# Replacements in a minibinder against an archaeal PRC-barrel domain-containing protein

The target is a PRC-barrel domain-containing protein from Archaea.

Target sequence: MVKRLTNLTGIEIYTEDGCRVGELEDIVIDPENGKILGILIPKPSKKFLKRTNLDTESKIMLPYAAIKSIGDIVLVKNVVLGVKS

Starting binder sequence: SLIEAVIEIVREVLASGDDPAMTEGEIAFLAEQLKFYVAKFYEARRRPSSKEKRRLRNNVKTTFRMFGLSESNAERVFRRLIELLQ

All structures and binding outcomes here are predictions, with no experimental measurements behind them.

## p.Arg55Lys

With p.Arg55Lys, the predicted affinity stays about where it is in the parent, the best design so far and here the starting binder. Binder Arg55, in helix 3, forms a salt bridge with target Asp55. Lysine keeps both the positive charge and the bridge. The parent is retained.

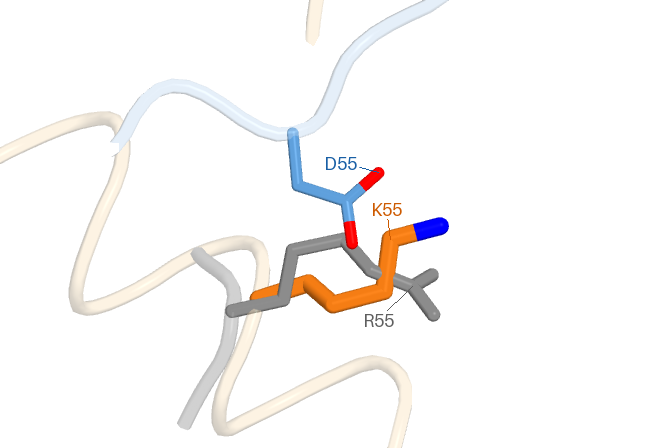
Close-up of p.Arg55Lys with target Asp55, showing the old side chain in gray, the new one in orange and the target in blue. The close-ups each come from a single predicted structure, whose polar contacts are dashed; the text follows the consensus of the predictions, so the two can differ.

## p.Glu26Ile + p.Phe29Tyr

The binder is altered by p.Glu26Ile + p.Phe29Tyr, both in helix 2. Its modelled grip is essentially unchanged. Binder Phe29 lies against target Val28, Leu37, Gly38, Met61 and Leu62. Tyrosine keeps these contacts and adds hydrogen bonds to the target backbone at Ile39 and Leu62, while isoleucine largely gives up glutamate's contact with target Leu37. The effects may cancel, or both may be small. Neither replacement is kept.

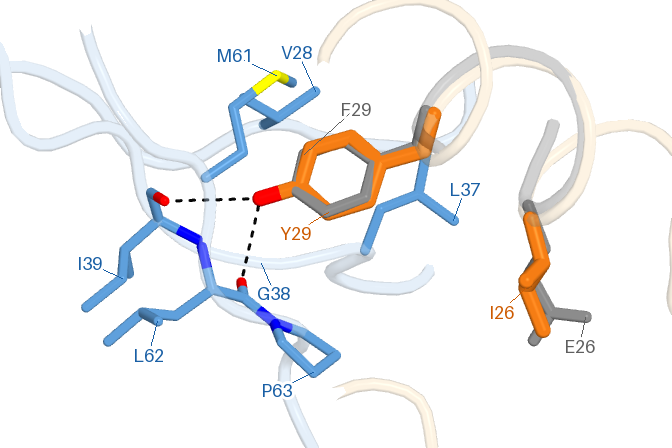
p.Glu26Ile + p.Phe29Tyr with target residues including Leu37, Ile39 and Leu62.

## p.Arg55Lys + p.Asn59Ile

In the p.Arg55Lys + p.Asn59Ile candidate, predicted binding is weaker than in the parent. Binder Asn59, in helix 3, touches target Leu54 and hydrogen-bonds to the backbone of target Asp55. Isoleucine contacts target Leu54 through Thr56, but its side chain cannot make that bond. Since p.Arg55Lys alone is neutral, losing the amide is the likelier cause. The candidate is dropped.

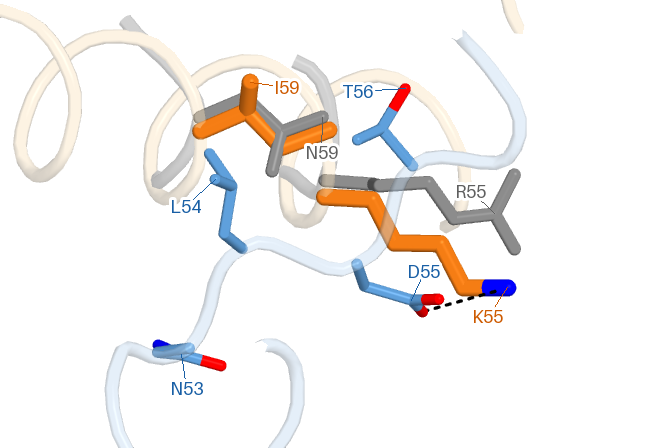
p.Arg55Lys + p.Asn59Ile beside target Asn53 through Thr56.

## p.Phe36Ser + p.Asn59Tyr

Judged against the parent, p.Phe36Ser + p.Asn59Tyr confers diminished predicted binding. Binder Phe36, in helix 2, covers target Ser58, Lys59 and Met61, whereas the small serine only grazes Ser58. Binder Tyr59 meets target Leu54 and Thr56 but lacks the backbone bond to Asp55. Either loss could be responsible, and the parent stands.

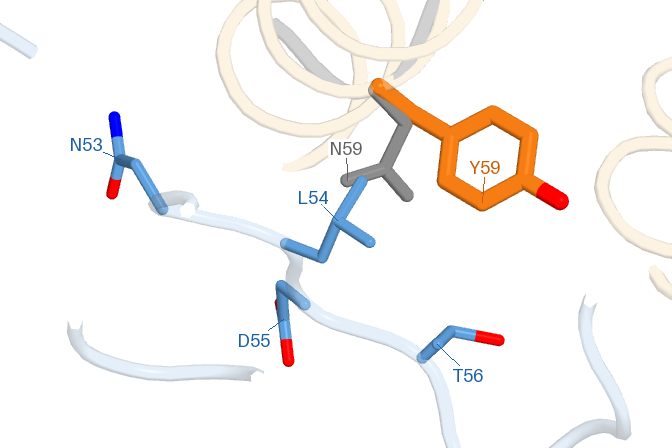
p.Asn59Tyr beside target Asn53 through Thr56.

## p.Tyr37Arg

As for p.Tyr37Arg, computed binding suffers greatly. Binder Tyr37, in helix 2, rests on target Thr56, while arginine only brushes target Leu54 and Thr56. Along the same helix, binder Glu26, Phe29 and Glu32 lose contact with target Leu37, Leu62 and Met61, respectively. Exchanging a ring for a flexible, charged chain may unsettle the seating of the helix. Arginine is not adopted.

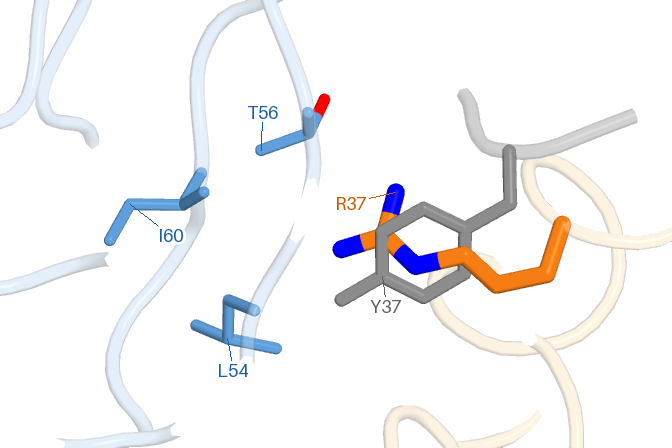
p.Tyr37Arg with target Leu54, Thr56 and Ile60.

## p.Thr62Ser

In summary, p.Thr62Ser is a predicted improvement. Binder Thr62, in helix 3, sits against target Thr52 and Leu54 and hydrogen-bonds to the Thr52 backbone. Serine gives up the packing against Thr52, keeps the bond and adds another to the backbone of target Asn53. Removing the methyl group may free the hydroxyl to approach this stretch more favorably. Binder Gln33 also gains a bond to the backbone of target Lys59. This candidate becomes the parent.

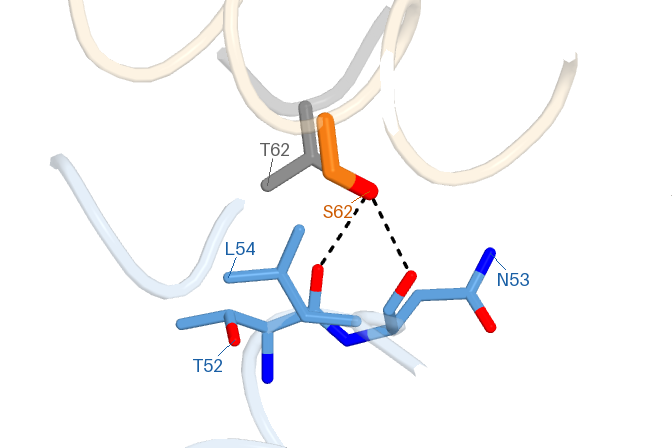
p.Thr62Ser with target Thr52, Asn53 and Leu54.

## p.Gln33His

With p.Gln33His, the expected affinity falls. Binder Gln33, in helix 2, lies along target Ile60 and Met61 and hydrogen-bonds to the target backbone at Lys59 and Met61. The more rigid histidine keeps all of this except the Lys59 bond. That loss, with no new contact from this side chain to offset it, may explain the decline. Glutamine stays.

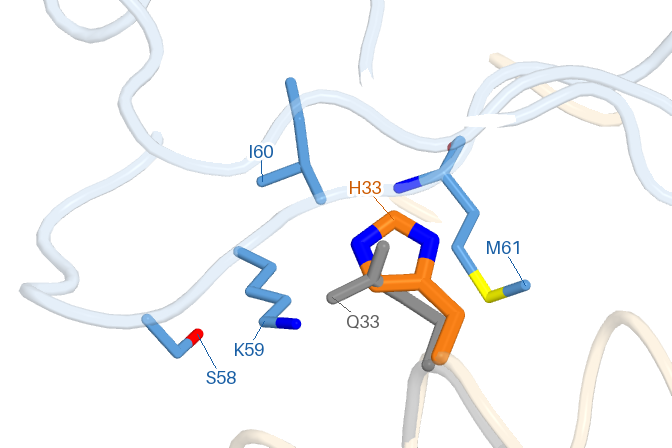
p.Gln33His beside target Ser58 through Met61.

## p.Thr23Lys

The binder is altered by p.Thr23Lys. Its predicted hold on the target remains much as it is. Binder Thr23, in a loop, only skims target Asp30, and lysine makes no lasting contact. A nearby opposite charge thus does not guarantee a salt bridge. The parent is unchanged.

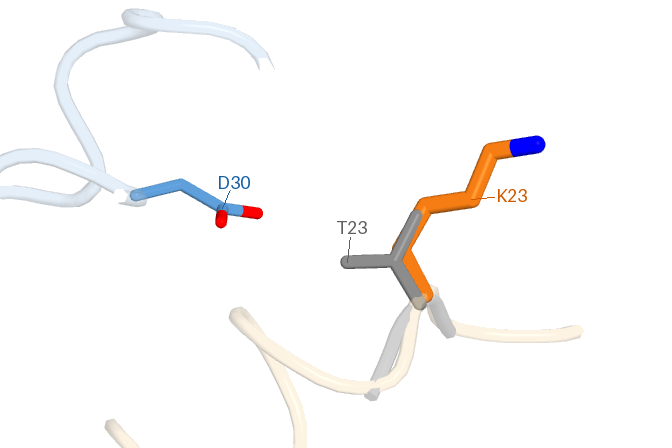
p.Thr23Lys with target Asp30.

## p.Lys35Arg + p.Tyr37Phe

In the p.Lys35Arg + p.Tyr37Phe candidate, modelled binding is stronger than in the parent. At binder position 35, in helix 2, neither side chain steadily engages the target. Binder Phe37 still rests on target Thr56, so that contact needs no hydroxyl, and neighboring binder Phe36 now reaches target Leu40. A less polar ring may suit the site, but the contacts do not settle which replacement helps. Both are carried forward into the new parent.

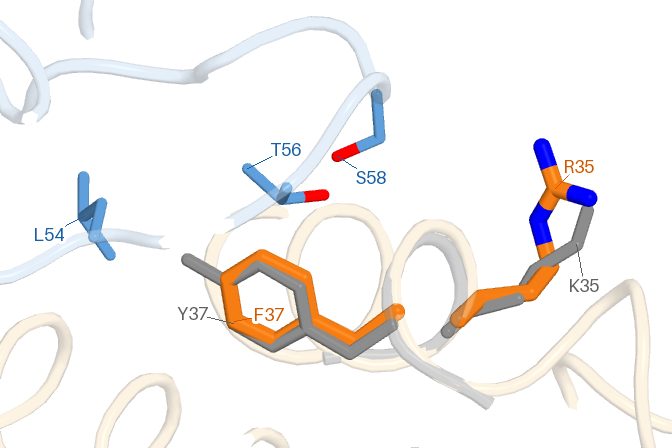
p.Lys35Arg + p.Tyr37Phe with target Leu54, Thr56 and Ser58.

## p.Arg55Tyr + p.Ser62Met

Judged against the parent, p.Arg55Tyr + p.Ser62Met confers greatly diminished predicted binding. The candidate cannot be placed reliably on the target, so its contacts are unknown. Tyrosine lacks the charge that pairs with target Asp55, and the bulkier methionine lacks serine's hydroxyl for bonding to target Thr52 and Asn53. Either could matter, and both are discarded.

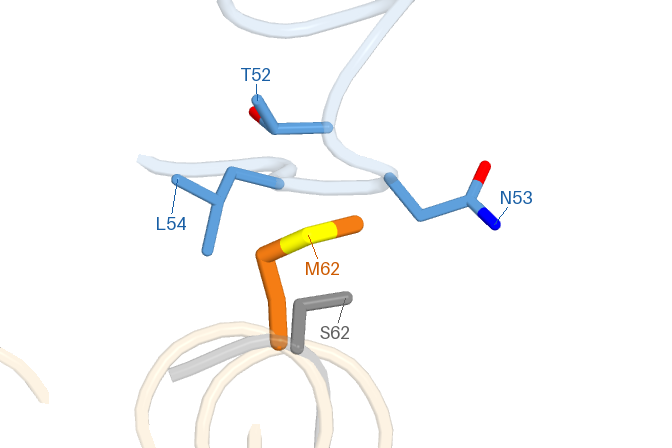
p.Ser62Met with target Thr52, Asn53 and Leu54, the candidate superimposed on the parent's pose.

## p.Phe29Tyr + p.Arg65Ile

In the case of p.Phe29Tyr + p.Arg65Ile, computed binding is largely unaffected. Tyrosine again bonds to the target backbone at Ile39 and Leu62. Binder Arg65, in helix 3, bonds to the backbone of target Thr52 and touches target Gly82, whereas isoleucine has no stable partner. A gain may offset a loss, though neither is tested alone. The parent remains.

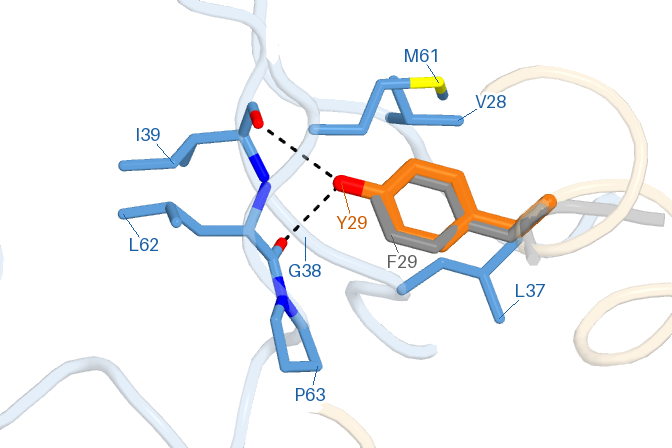
p.Phe29Tyr with target residues including Val28, Ile39 and Leu62.

## p.Gln33Met + p.Arg65Met

Overall, p.Gln33Met + p.Arg65Met is predicted to be a neutral change. Binder Met33 forfeits glutamine's hydrogen bonds but adds target Leu54 to its contacts with Ile60 and Met61, so nonpolar packing may compensate. Binder Met65 disengages from the target, while binder Thr23 gains a hydrogen bond to target Asp30. Neither methionine is carried forward.

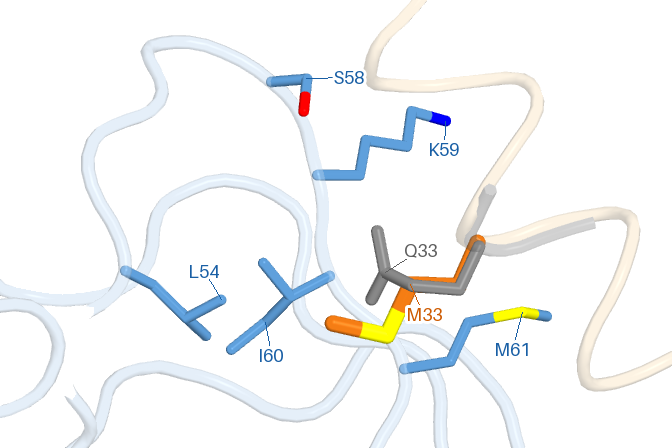
p.Gln33Met with target Leu54 and Ser58 through Met61.

## p.Gln33Glu

With p.Gln33Glu, the predicted affinity drops. Glutamate preserves the contacts with target Ile60 and Met61 but loses the backbone bond to target Lys59. Although shaped like glutamine, its carboxylate cannot donate a hydrogen bond, and its charge may be costly beside nonpolar residues. The parent keeps glutamine.

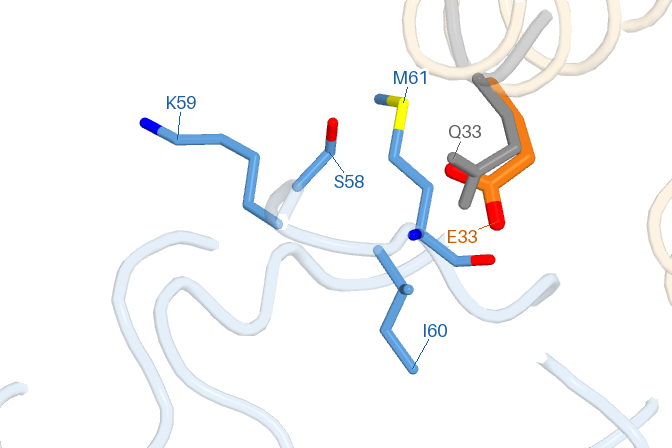
p.Gln33Glu beside target Ser58 through Met61.

## p.Phe37Tyr + p.Ser62Thr

The binder is altered by p.Phe37Tyr + p.Ser62Thr, both returns to starting residues. Its modelled grip is thereby loosened. Tyrosine still meets target Thr56, but threonine lacks the bond to target Asn53, and binder Gln33 loses its bond to target Lys59. This agrees with the earlier gain from serine alone, while leaving the ring's share unresolved. The reversions are not kept.

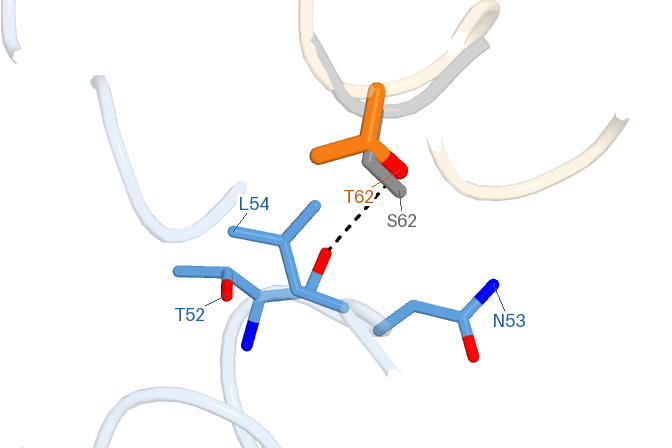
p.Ser62Thr with target Thr52, Asn53 and Leu54.

## p.Gly25Val + p.Gln33Thr

In the p.Gly25Val + p.Gln33Thr candidate, predicted binding is far weaker than in the parent. Binder Val25, in helix 2, presses against target Asp30 and Leu37, which glycine hardly reaches. The short binder Thr33 loses glutamine's backbone bonds and only grazes target Met61. Poor reach is a plausible cause, but crowding by valine may contribute, and both β-branched residues tend to suit helices poorly. The candidate is set aside.

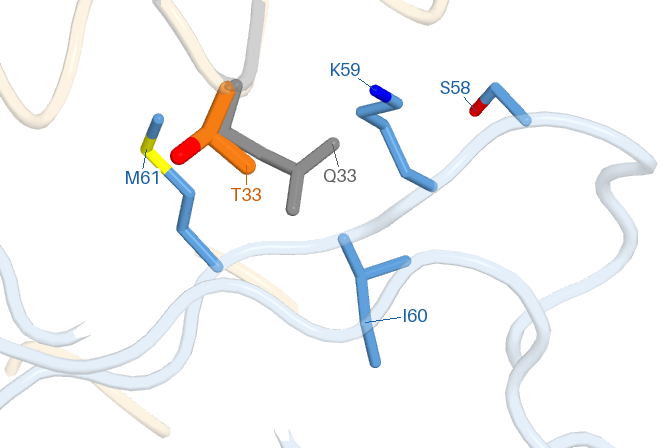
p.Gln33Thr beside target Ser58 through Met61.

## p.Glu26Val + p.Phe67Tyr

Judged against the parent, p.Glu26Val + p.Phe67Tyr confers no clear change in expected binding. Valine scarcely reaches target Leu37, while either ring at binder position 67, in helix 3, lies against target Pro63. Binder Arg65 and Met66 also shed some contacts, and why these losses cost so little is unclear. The parent is retained.

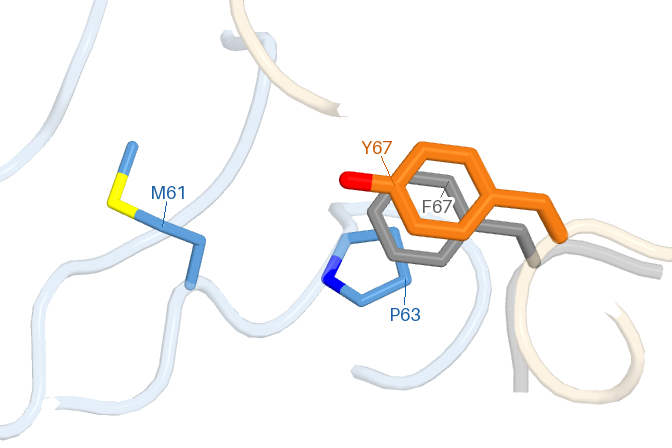
p.Phe67Tyr with target Met61 and Pro63.

## p.Glu26Asn

As for p.Glu26Asn, predicted binding is about the same. The shorter, uncharged asparagine makes only marginal contact with target Leu37, suggesting that neither the charge nor the packing of binder Glu26 contributes much. The replacement is not adopted.

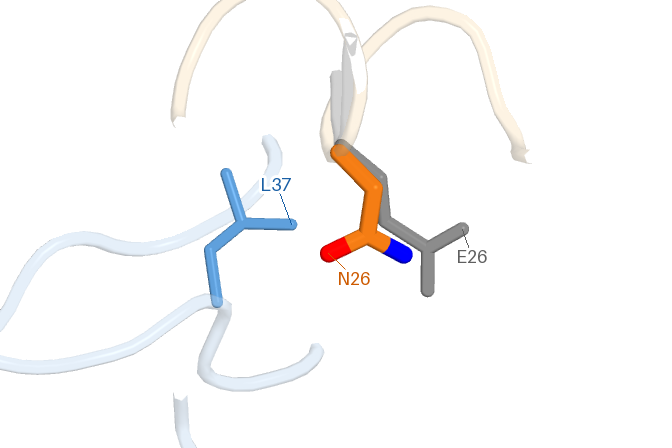
p.Glu26Asn with target Leu37.

## p.Lys35Arg + p.Tyr37Phe + p.Thr62Ser

The best design overall carries these three replacements. It is predicted to bind far better than the starting binder, and its interface is modelled with confidence.

Final binder sequence: SLIEAVIEIVREVLASGDDPAMTEGEIAFLAEQLRFFVAKFYEARRRPSSKEKRRLRNNVKSTFRMFGLSESNAERVFRRLIELLQ

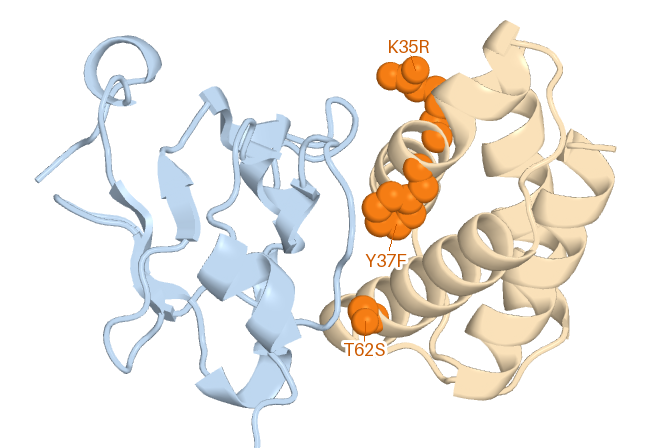
The whole final complex, with the target in pale blue, the binder in pale orange and the side chains of p.Lys35Arg + p.Tyr37Phe + p.Thr62Ser as orange spheres.

The predictions favor a binder that combines aromatic packing with hydrogen bonds to the target backbone. On binder helix 2, Phe29 covers the target patch around Val28, Leu37 and Leu62, Phe36 meets target Leu40, Lys59 and Met61, and Phe37 rests on target Thr56. Binder position 33 favors a long, flexible, uncharged side chain: glutamine bonds to target Lys59 and Met61, and methionine appears tolerated.

On binder helix 3, the predictions favor a small hydroxyl at 62 for target Thr52 and Asn53, and an amide at 59 and a positive charge at 55 for target Asp55. Binder Met66 and Phe67 add nonpolar contacts. Binder positions 23, 26 and 65 accept the replacements tried, and 29 and 67 accept tyrosine in paired replacements.

The predictions disfavor arginine at binder position 37 and histidine or glutamate at 33. With less certainty, because the evidence comes from pairs, they also argue against shortening binder residues 33 or 36, enlarging 25 or 62, and removing the charge at 55 or the amide at 59.